The target is a transcription factor zinc-finger domain-containing protein from Halodesulfovibrio spirochaetisodalis.

Target sequence: MVKYIEIEKSGQIYCSDCEQGWIKKFFLKKIKKDIFVCDECESLWFSLKGIILEQSDFFTGYLKRKGYITTEGFDDWDSILEDGDYVNFDEIKDFVEKHKIKVVVLE

Starting nanobody, numbered sequentially along the chain: QVQLQESGGGLVQAGGSLRLSCAASGNIPLYGLMGWYRQAPGKEREFVAAINVQVLTFYADSVKGRFTISRDNAKNTVYLQMNSLKPEDTAVYYCASLLLGYWGQGTQVTVSS

Modelled complex:
């Protein structure tokens, strides 16, 4: 579990692994579920609460391990993912408050 | 406003070489998951090459051994070196920052036989 979360003033959540990218929600078509990925370092979580509770996976490593990439590359990117939106802190606010996780707003 | 901009396209004879470059306007770093795609007239866009944050590279089978993707983080630039070009490589080539969701406007590559 992370000790704190960092957010941008508008509510984007900084990745706890690299502290530079923001967490973006994608729809992973192969499993028909949302996933959460740092847009810079590829840290990957499979649930919104997992961003706080769980160790990250590595996005392209995960895709390769599962065989979702049909070759050694991205043969059909649009068949794998649909774009979503950046996760906003408001989506996890109640969970963060309940568990008393420190929130740092970065300027 | 962020834009990716490709350059280095042109007309080349079969067997020739070109190097494409991809740069960002603004403050977008290109050290993340980056890709090259291409689209020929009347065809769907197809994957060409990608480079991930750990500098692991991925290639479509049709270009393996002929094309090389690379990145120069100091110049914030991604490259596609294209050797042994064939007429079937003729397409508009697009650079993309795949997780950020930004795409360039494309650069035309035409390979004459």
């Amino acid at each position: 579990m992370v000790k704190y979360i960092e957010i941008e003033k508008s509510g984007q959540i900084y990745c706890s692994d690299c502290e530079q990218g923001w967490i973006k929600k994608f729809f992973l078509k192969k499993i028909k579920k949302d996933i959460f990925v740092c847009d810079e370092c590829e840290s990957l979580w499979f649930s919104l609460k997992g961003i706080i509770l769980e160790q990250s996976d590595f996005f392209t490593g995960y895709l390769k391990r599962k065989g979702y990439i049909t070759t050694e590359g991205f043969d059909d990117w649009d068949s794998i993912l649909e774009d979503g939106d950046y996760v906003n802190f408001d989506e996890i606010k109640d969970f963060v408050e309940k568990h008393k996780i420190k929130v740092v707003v970065l300027e | 406003q962020v834009q990716l901009q490709e350059s280095g396209g042109g007309l080349v004879q079969a067997g020739g070489s070109l190097r494409l470059s991809c740069a960002a306007s603004g403050n977008i770093p290109l050290y993340g998951l980056m890709g090259w795609y291409r689209q020929a007239p009347g065809k769907e866009r197809e994957f060409v090459a990608a480079i991930n944050v750990q500098v692991l590279t991925f290639y479509a089978d049709s270009v393996k051994g002929r094309f090389t993707i690379s990145r120069d983080n100091a110049k914030n630039t991604v490259y596609l070196q294209m050797n042994s070009l064939k007429p079937e490589d003729t397409a508009v080539y697009y650079c993309a920052s795949l997780l950020l969701g930004y795409w360039g406007q494309g650069t035309q590559v035409t390979v004459s036989s």

Every structure and binding outcome here comes from computer prediction, not measurement.

Problem: Which better describes the binder with p.Ala50Pro in CDR2: a stronger predicted binder than the template (the best design so far), or a weaker one?

Solution: A weaker one. Ala50 rests against target Phe74, whereas proline finds no steady contact. Binder Asn52 gains a hydrogen bond to target Glu42, but binder Val53 loses its hold on Cys41 and Glu42. Proline's rigid ring may distort this stretch of backbone.

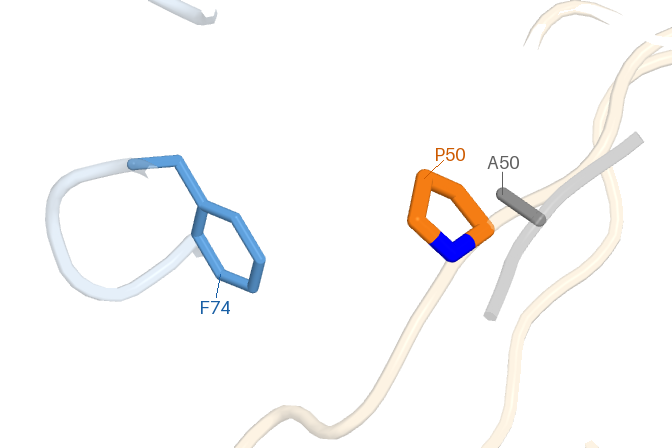
The p.Ala50Pro change beside target Phe74, with the old side chain gray, the new one orange and target residues blue. Throughout, dashed lines are the polar contacts of just the one model drawn; the text follows the consensus of the predictions, so the two can differ.

Problem: Could you check whether p.Pro29Arg and p.Tyr31Thr in CDR1, with p.Gln54Arg in CDR2, give the target a stronger predicted partner?

Solution: Yes, a stronger partner. Pro29 only grazes target Glu40, while arginine forms a salt bridge with it. Thr31 keeps tyrosine's hydrogen bond to Glu40 but drops the one to Gln20, and Arg54 lies against target Phe58 as glutamine did. The charge pairing may help, though no change is tested alone. This candidate becomes the template.

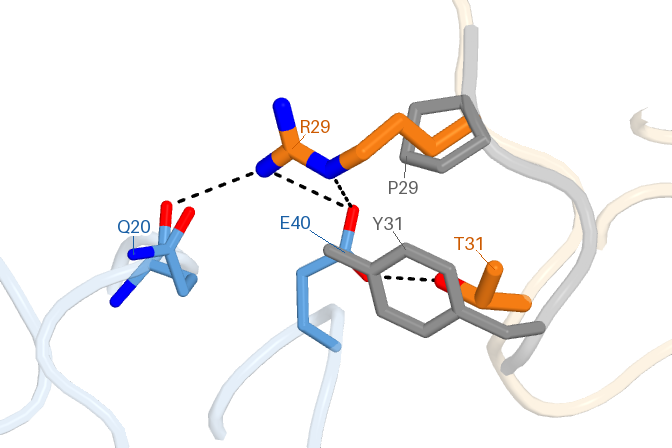
The p.Tyr31Thr and p.Pro29Arg changes with target Gln20 and Glu40.

Problem: For predicted binding, is p.Leu98Asn in CDR3 an upgrade or a downgrade?

Solution: A downgrade. Leu98 touches target Phe74 and Trp77, but asparagine reaches only Trp77, and binder Leu100 loses its backbone hydrogen bond to target Lys24. A polar amide probably suits this aromatic patch less well.

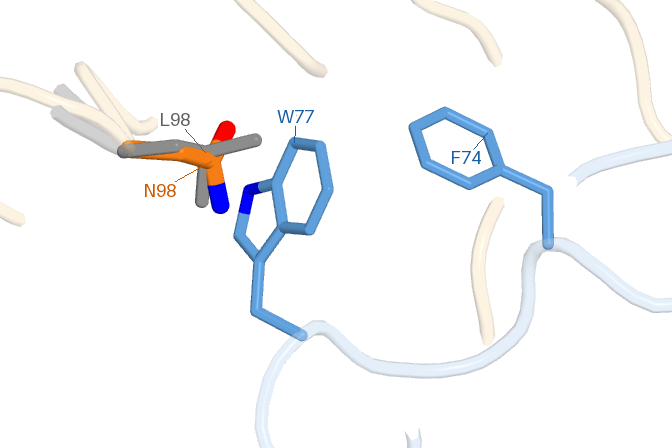
The p.Leu98Asn change with target Phe74 and Trp77.

Problem: Is a candidate with p.Ala50Phe, p.Asn52Arg and p.Arg54Lys, all in CDR2, predicted to bind better, worse or the same?

Solution: Much worse. In the template, these positions touch target Phe74, hydrogen-bond to Thr60 and lean on Phe58, respectively. The candidate has no reliable modelled placement, so its contacts cannot be read. Crowding at 50 and 52 is plausible, but no single change can be blamed.

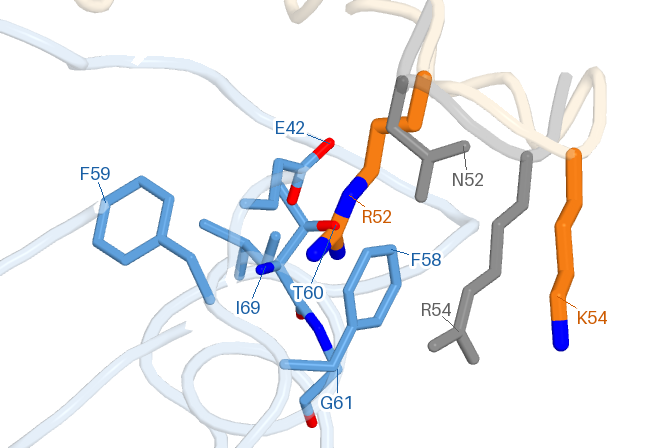
The p.Asn52Arg and p.Arg54Lys changes, overlaid on the template's pose, near target Glu42, Phe58 and Thr60.

Problem: How does p.Phe58Arg in the binder's CDR2 alter the predicted interaction?

Solution: It is greatly diminished. The binder's Phe58 nestles against target Ile69 and Phe74, and with arginine no convincing complex emerges. A flexible, charged side chain is probably a poor substitute for a ring on this hydrophobic surface.

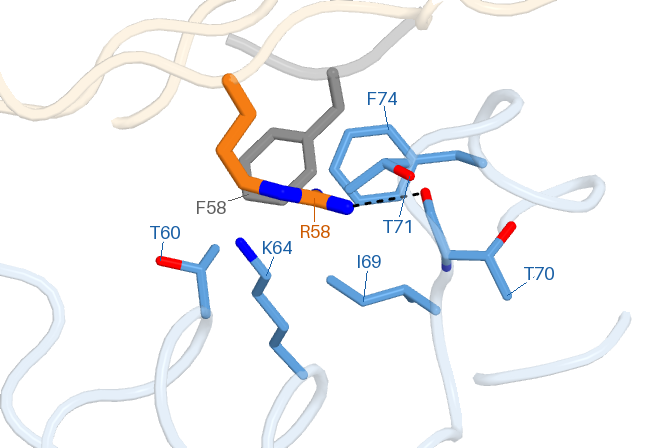
The p.Phe58Arg change near target Ile69, Thr71 and Phe74.

Problem: Is predicted binding diminished with p.Val53Ala in CDR2?

Solution: No, it is enhanced. Alanine gives up valine's contact with target Phe58 but still touches Cys41 and Glu42, keeping the backbone hydrogen bond to Glu42. In the binder's framework, Tyr37 gains packing and a hydrogen bond to the backbone of target Phe74, and Phe47 reaches Thr71, although binder Leu33 leaves Phe59. The smaller side chain may let the binder settle more comfortably. The change joins the template.

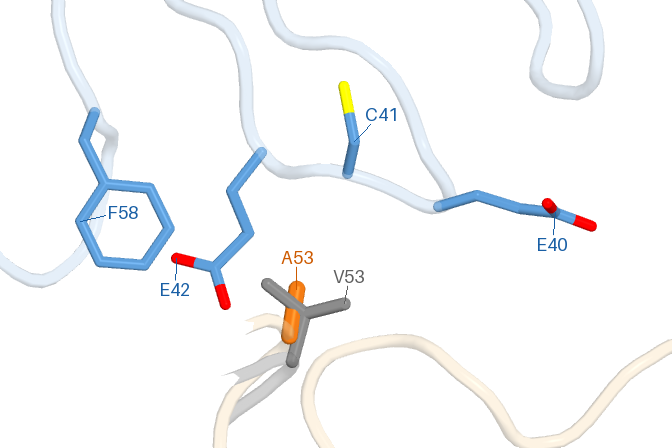
The p.Val53Ala change with target Cys41, Glu42 and Phe58.

Problem: With p.Ala53Ile in CDR2, plus p.Leu98Tyr and p.Leu99Phe in CDR3, is the expected binder stronger or weaker?

Solution: Far weaker. Ile53 reaches target Phe58 but loses Glu42, hydrogen bond included. Tyr98 keeps leucine's partners, and Phe99 adds target Val37 and Glu42. Meanwhile, binder Tyr37 and Ala50 stop packing against Phe74. The combined bulk may push the binder out of position.

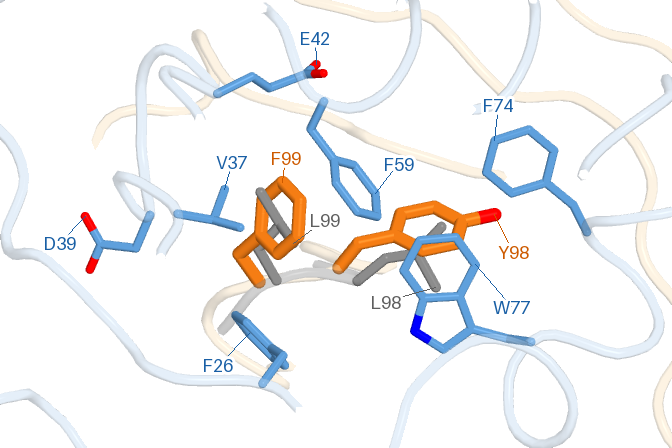
The p.Leu99Phe and p.Leu98Tyr changes among target Phe26, Phe59, Phe74 and Trp77.

Problem: Does p.Asn52His in CDR2 give the target a stronger predicted partner?

Solution: No, a much weaker one. Asn52 touches target Phe58 and Thr60 and hydrogen-bonds to the latter. Histidine keeps the packing but loses that bond, and it touches Glu42 while binder Ala53 stops packing there. The site seems to need a compact polar group.

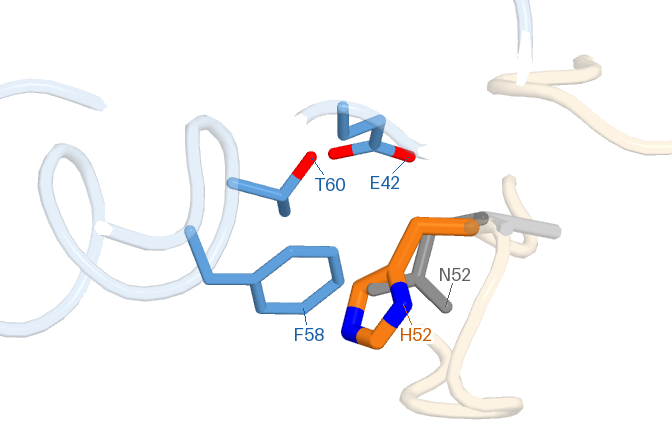
The p.Asn52His change with target Glu42, Phe58 and Thr60.

Problem: Is p.Leu99Tyr in CDR3 a predicted upgrade or downgrade?

Solution: A steep downgrade. Leu99 sits against target Phe26, Asp39 and Phe59, with its backbone bonded to Lys24. Tyrosine keeps all this, adding contact with Trp77 and a hydrogen bond to Glu42. The contacts do not explain the loss, though the ring may be too large for the site.

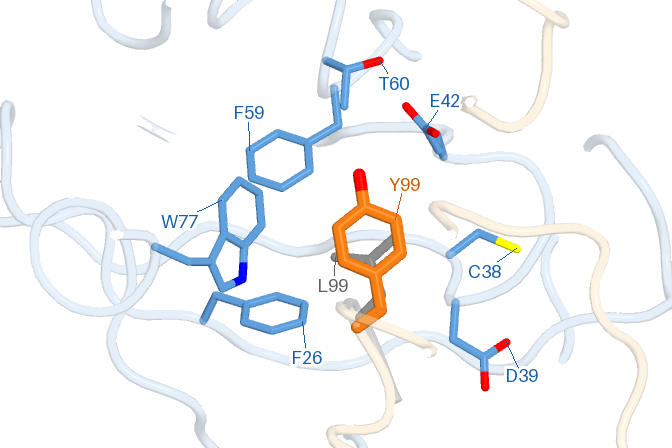
The p.Leu99Tyr change among target Phe26, Asp39, Glu42, Phe59 and Trp77.

Problem: Is p.Leu33Tyr in CDR1 better, worse or the same for modelled binding?

Solution: Worse. Both side chains touch target Thr60 and Trp77, but with tyrosine, binder Phe47 loses Thr71 and binder Asn52 no longer packs against Thr60. The larger side chain seems to unsettle other contacts without adding its own.

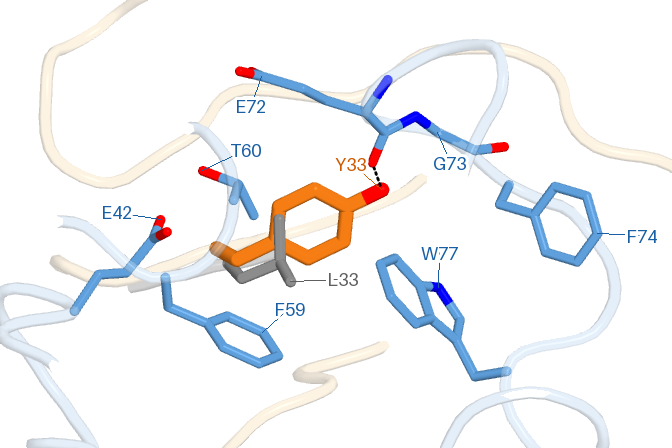
The p.Leu33Tyr change near target Thr60, Phe74 and Trp77.

Problem: What does p.Leu100Lys in CDR3 do to the computed interaction?

Solution: It enhances it. Leu100 only touches target Asp39. Lysine keeps that contact, forms a salt bridge with Glu40 and restores the backbone hydrogen bond to Lys24. Binder Leu33 also regains Phe59, and Leu99 reaches Trp77. Positive charge likely suits this acidic loop, and Lys100 enters the template.

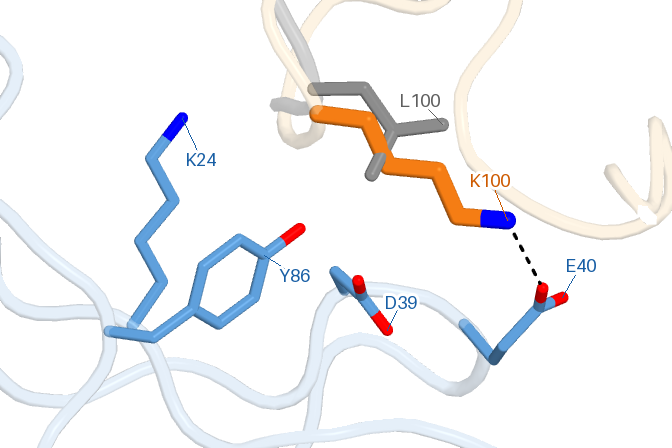
The p.Leu100Lys change with target Lys24, Asp39 and Glu40.

Problem: Is expected binding diminished by p.Arg29Pro and p.Thr31Arg in CDR1, together with p.Phe58Tyr in CDR2?

Solution: No, it is about the same. The salt bridge to target Glu40 moves from position 29 to Arg31, which also hydrogen-bonds to Gln20. Tyr58 still touches target Phe74. Binder Lys100 gains a salt bridge with Asp39, while Leu99 loses Trp77. One arginine may stand in for the other. The template stays.

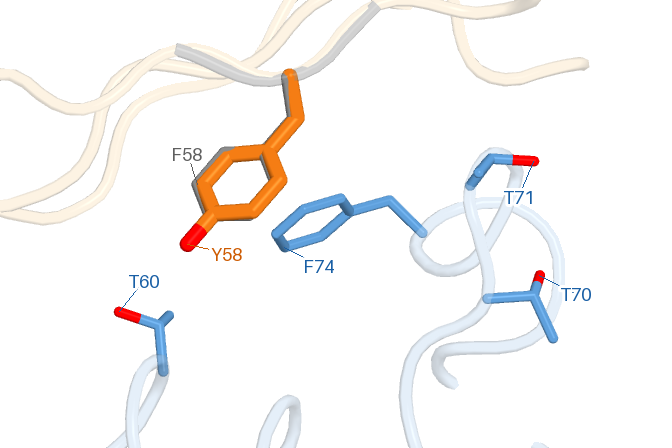
The p.Phe58Tyr change near target Thr71 and Phe74.

Problem: Do p.Thr31Glu in CDR1, with p.Leu99Met and p.Lys100Tyr in CDR3, make a stronger or weaker predicted binder?

Solution: A far weaker one. Glu31 replaces a hydrogen bond to target Glu40 with a nearby negative charge, and Tyr100 offers Glu40 a hydrogen bond in place of a salt bridge. Met99 loses Trp77. Less favorable charge around Glu40 is a likely contributor, though the effects cannot be separated.

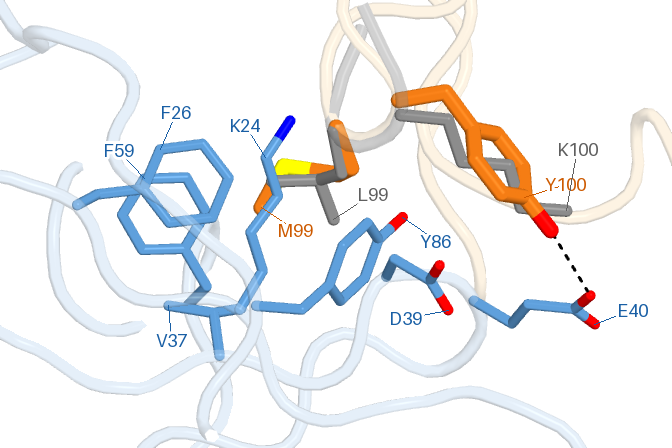
The p.Leu99Met and p.Lys100Tyr changes near target Phe26, Asp39, Glu40 and Phe59.

Problem: Would p.Asn52Leu in CDR2 give the target a stronger partner in the model?

Solution: No, a much weaker one. Leucine is close to asparagine in size and still touches target Phe58 and Thr60, but its side chain cannot hydrogen-bond. Binder Leu33 also loses Thr60. As with histidine, the missing bond to Thr60 is the likely cost.

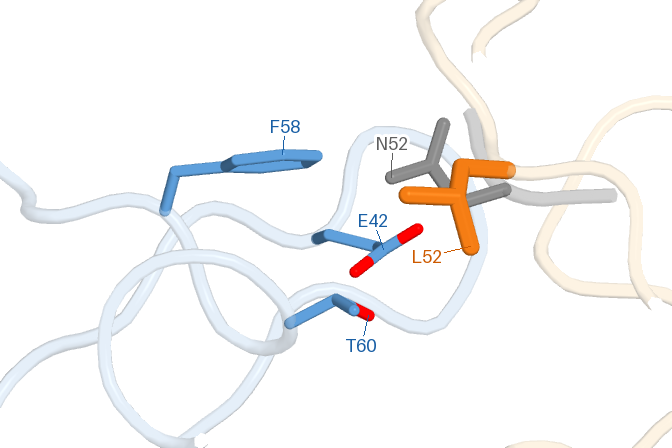
The p.Asn52Leu change with target Glu42, Phe58 and Thr60.

Problem: For expected binding, is p.Arg54Phe in CDR2 an upgrade or a downgrade?

Solution: A downgrade. Phenylalanine keeps arginine's contact with target Phe58 and adds Cys41, but binder Asn52 stops packing against target Phe58 and Thr60. The stiff ring may gain its contact at that neighbor's expense.

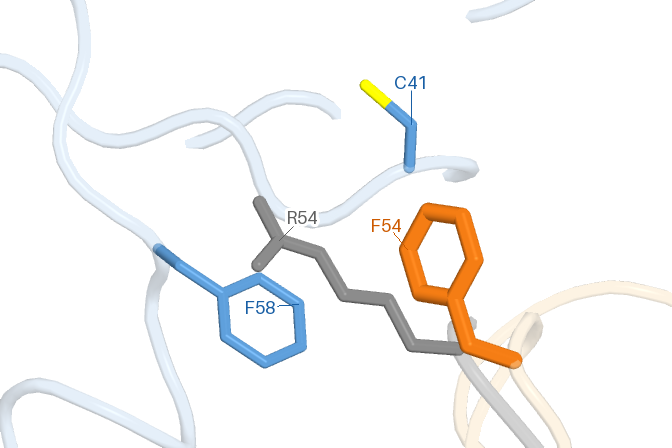
The p.Arg54Phe change with target Cys41 and Phe58.

Problem: Is p.Asn52Asp in CDR2 predicted to be better, worse or the same?

Solution: About the same. Aspartate keeps asparagine's packing and its hydrogen bond to target Thr60, supporting the idea that this bond matters. The negative charge near target Glu42 appears tolerated, as do the loss of binder Tyr37's hydrogen bond and Leu99's contact with Trp77. The template keeps asparagine.

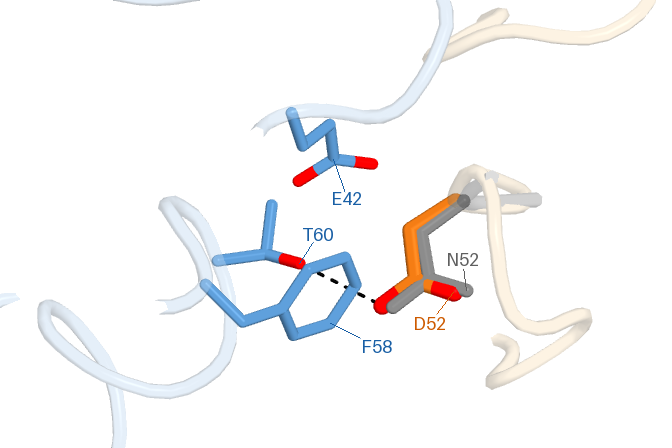
The p.Asn52Asp change with target Glu42, Phe58 and Thr60.

Problem: How does p.Leu99Tyr alter the predicted interaction now that the template carries Lys100?

Solution: It is diminished. Tyrosine retains leucine's contacts and again hydrogen-bonds to target Glu42. However, binder Leu33 loses Phe59, Asn52 stops packing against Thr60, and Lys100 loses its backbone bond to Lys24. These losses fit the idea of an oversized ring.

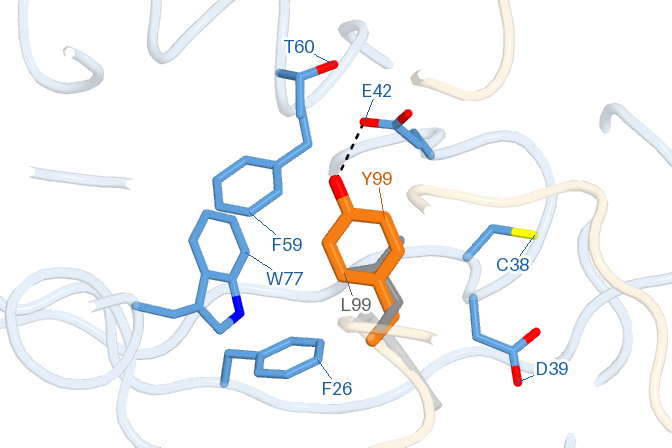
The p.Leu99Tyr change among target Phe26, Asp39, Glu42, Phe59 and Trp77.

Problem: Is modelled binding diminished by the binder's p.Phe58Tyr on its own?

Solution: No, it is essentially unchanged. Either ring lies against target Phe74, and the added hydroxyl makes no new contact. The template keeps phenylalanine.

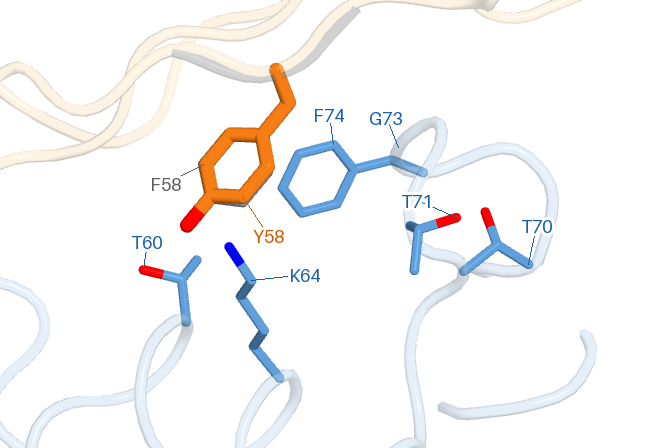
The p.Phe58Tyr change near target Thr60, Thr71 and Phe74.

The best design carries p.Pro29Arg, p.Tyr31Thr, p.Val53Ala, p.Gln54Arg and p.Leu100Lys. It is predicted to bind far better than the starting nanobody, with a confidently modelled interface.

Final sequence: QVQLQESGGGLVQAGGSLRLSCAASGNIRLTGLMGWYRQAPGKEREFVAAINARVLTFYADSVKGRFTISRDNAKNTVYLQMNSLKPEDTAVYYCASLLKGYWGQGTQVTVSS

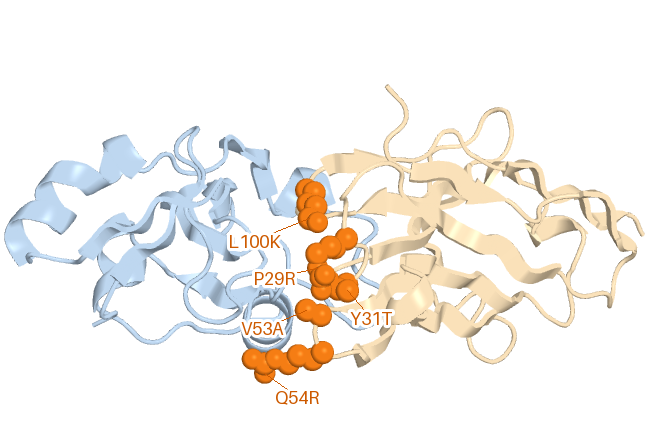
The final complex, with the target pale blue, the binder pale orange and side chains that differ from the start as orange spheres.

So what does this target want? The predictions favor a snug hydrophobic fit over its Phe26, Phe59, Phe74 and Trp77. The binder supplies this with leucines at 33, 98 and 99, alanine at 50, phenylalanine or tyrosine at 58, and framework Tyr37 and Phe47.

Around target Asp39 and Glu40, they favor positive charge: lysine at binder position 100 and, with less certainty, arginine at 29 or 31. Binder position 52 does best with asparagine or aspartate bonded to target Thr60, and 53 with a small alanine whose backbone bonds to Glu42. The backbone at 99 and 100 holds target Lys24.

They disfavor tyrosine at 33 or 99, proline at 50, histidine or leucine at 52, phenylalanine at 54, arginine at 58 and asparagine at 98. Negative charge beside Glu40 is also suspect, though it appears only alongside other changes.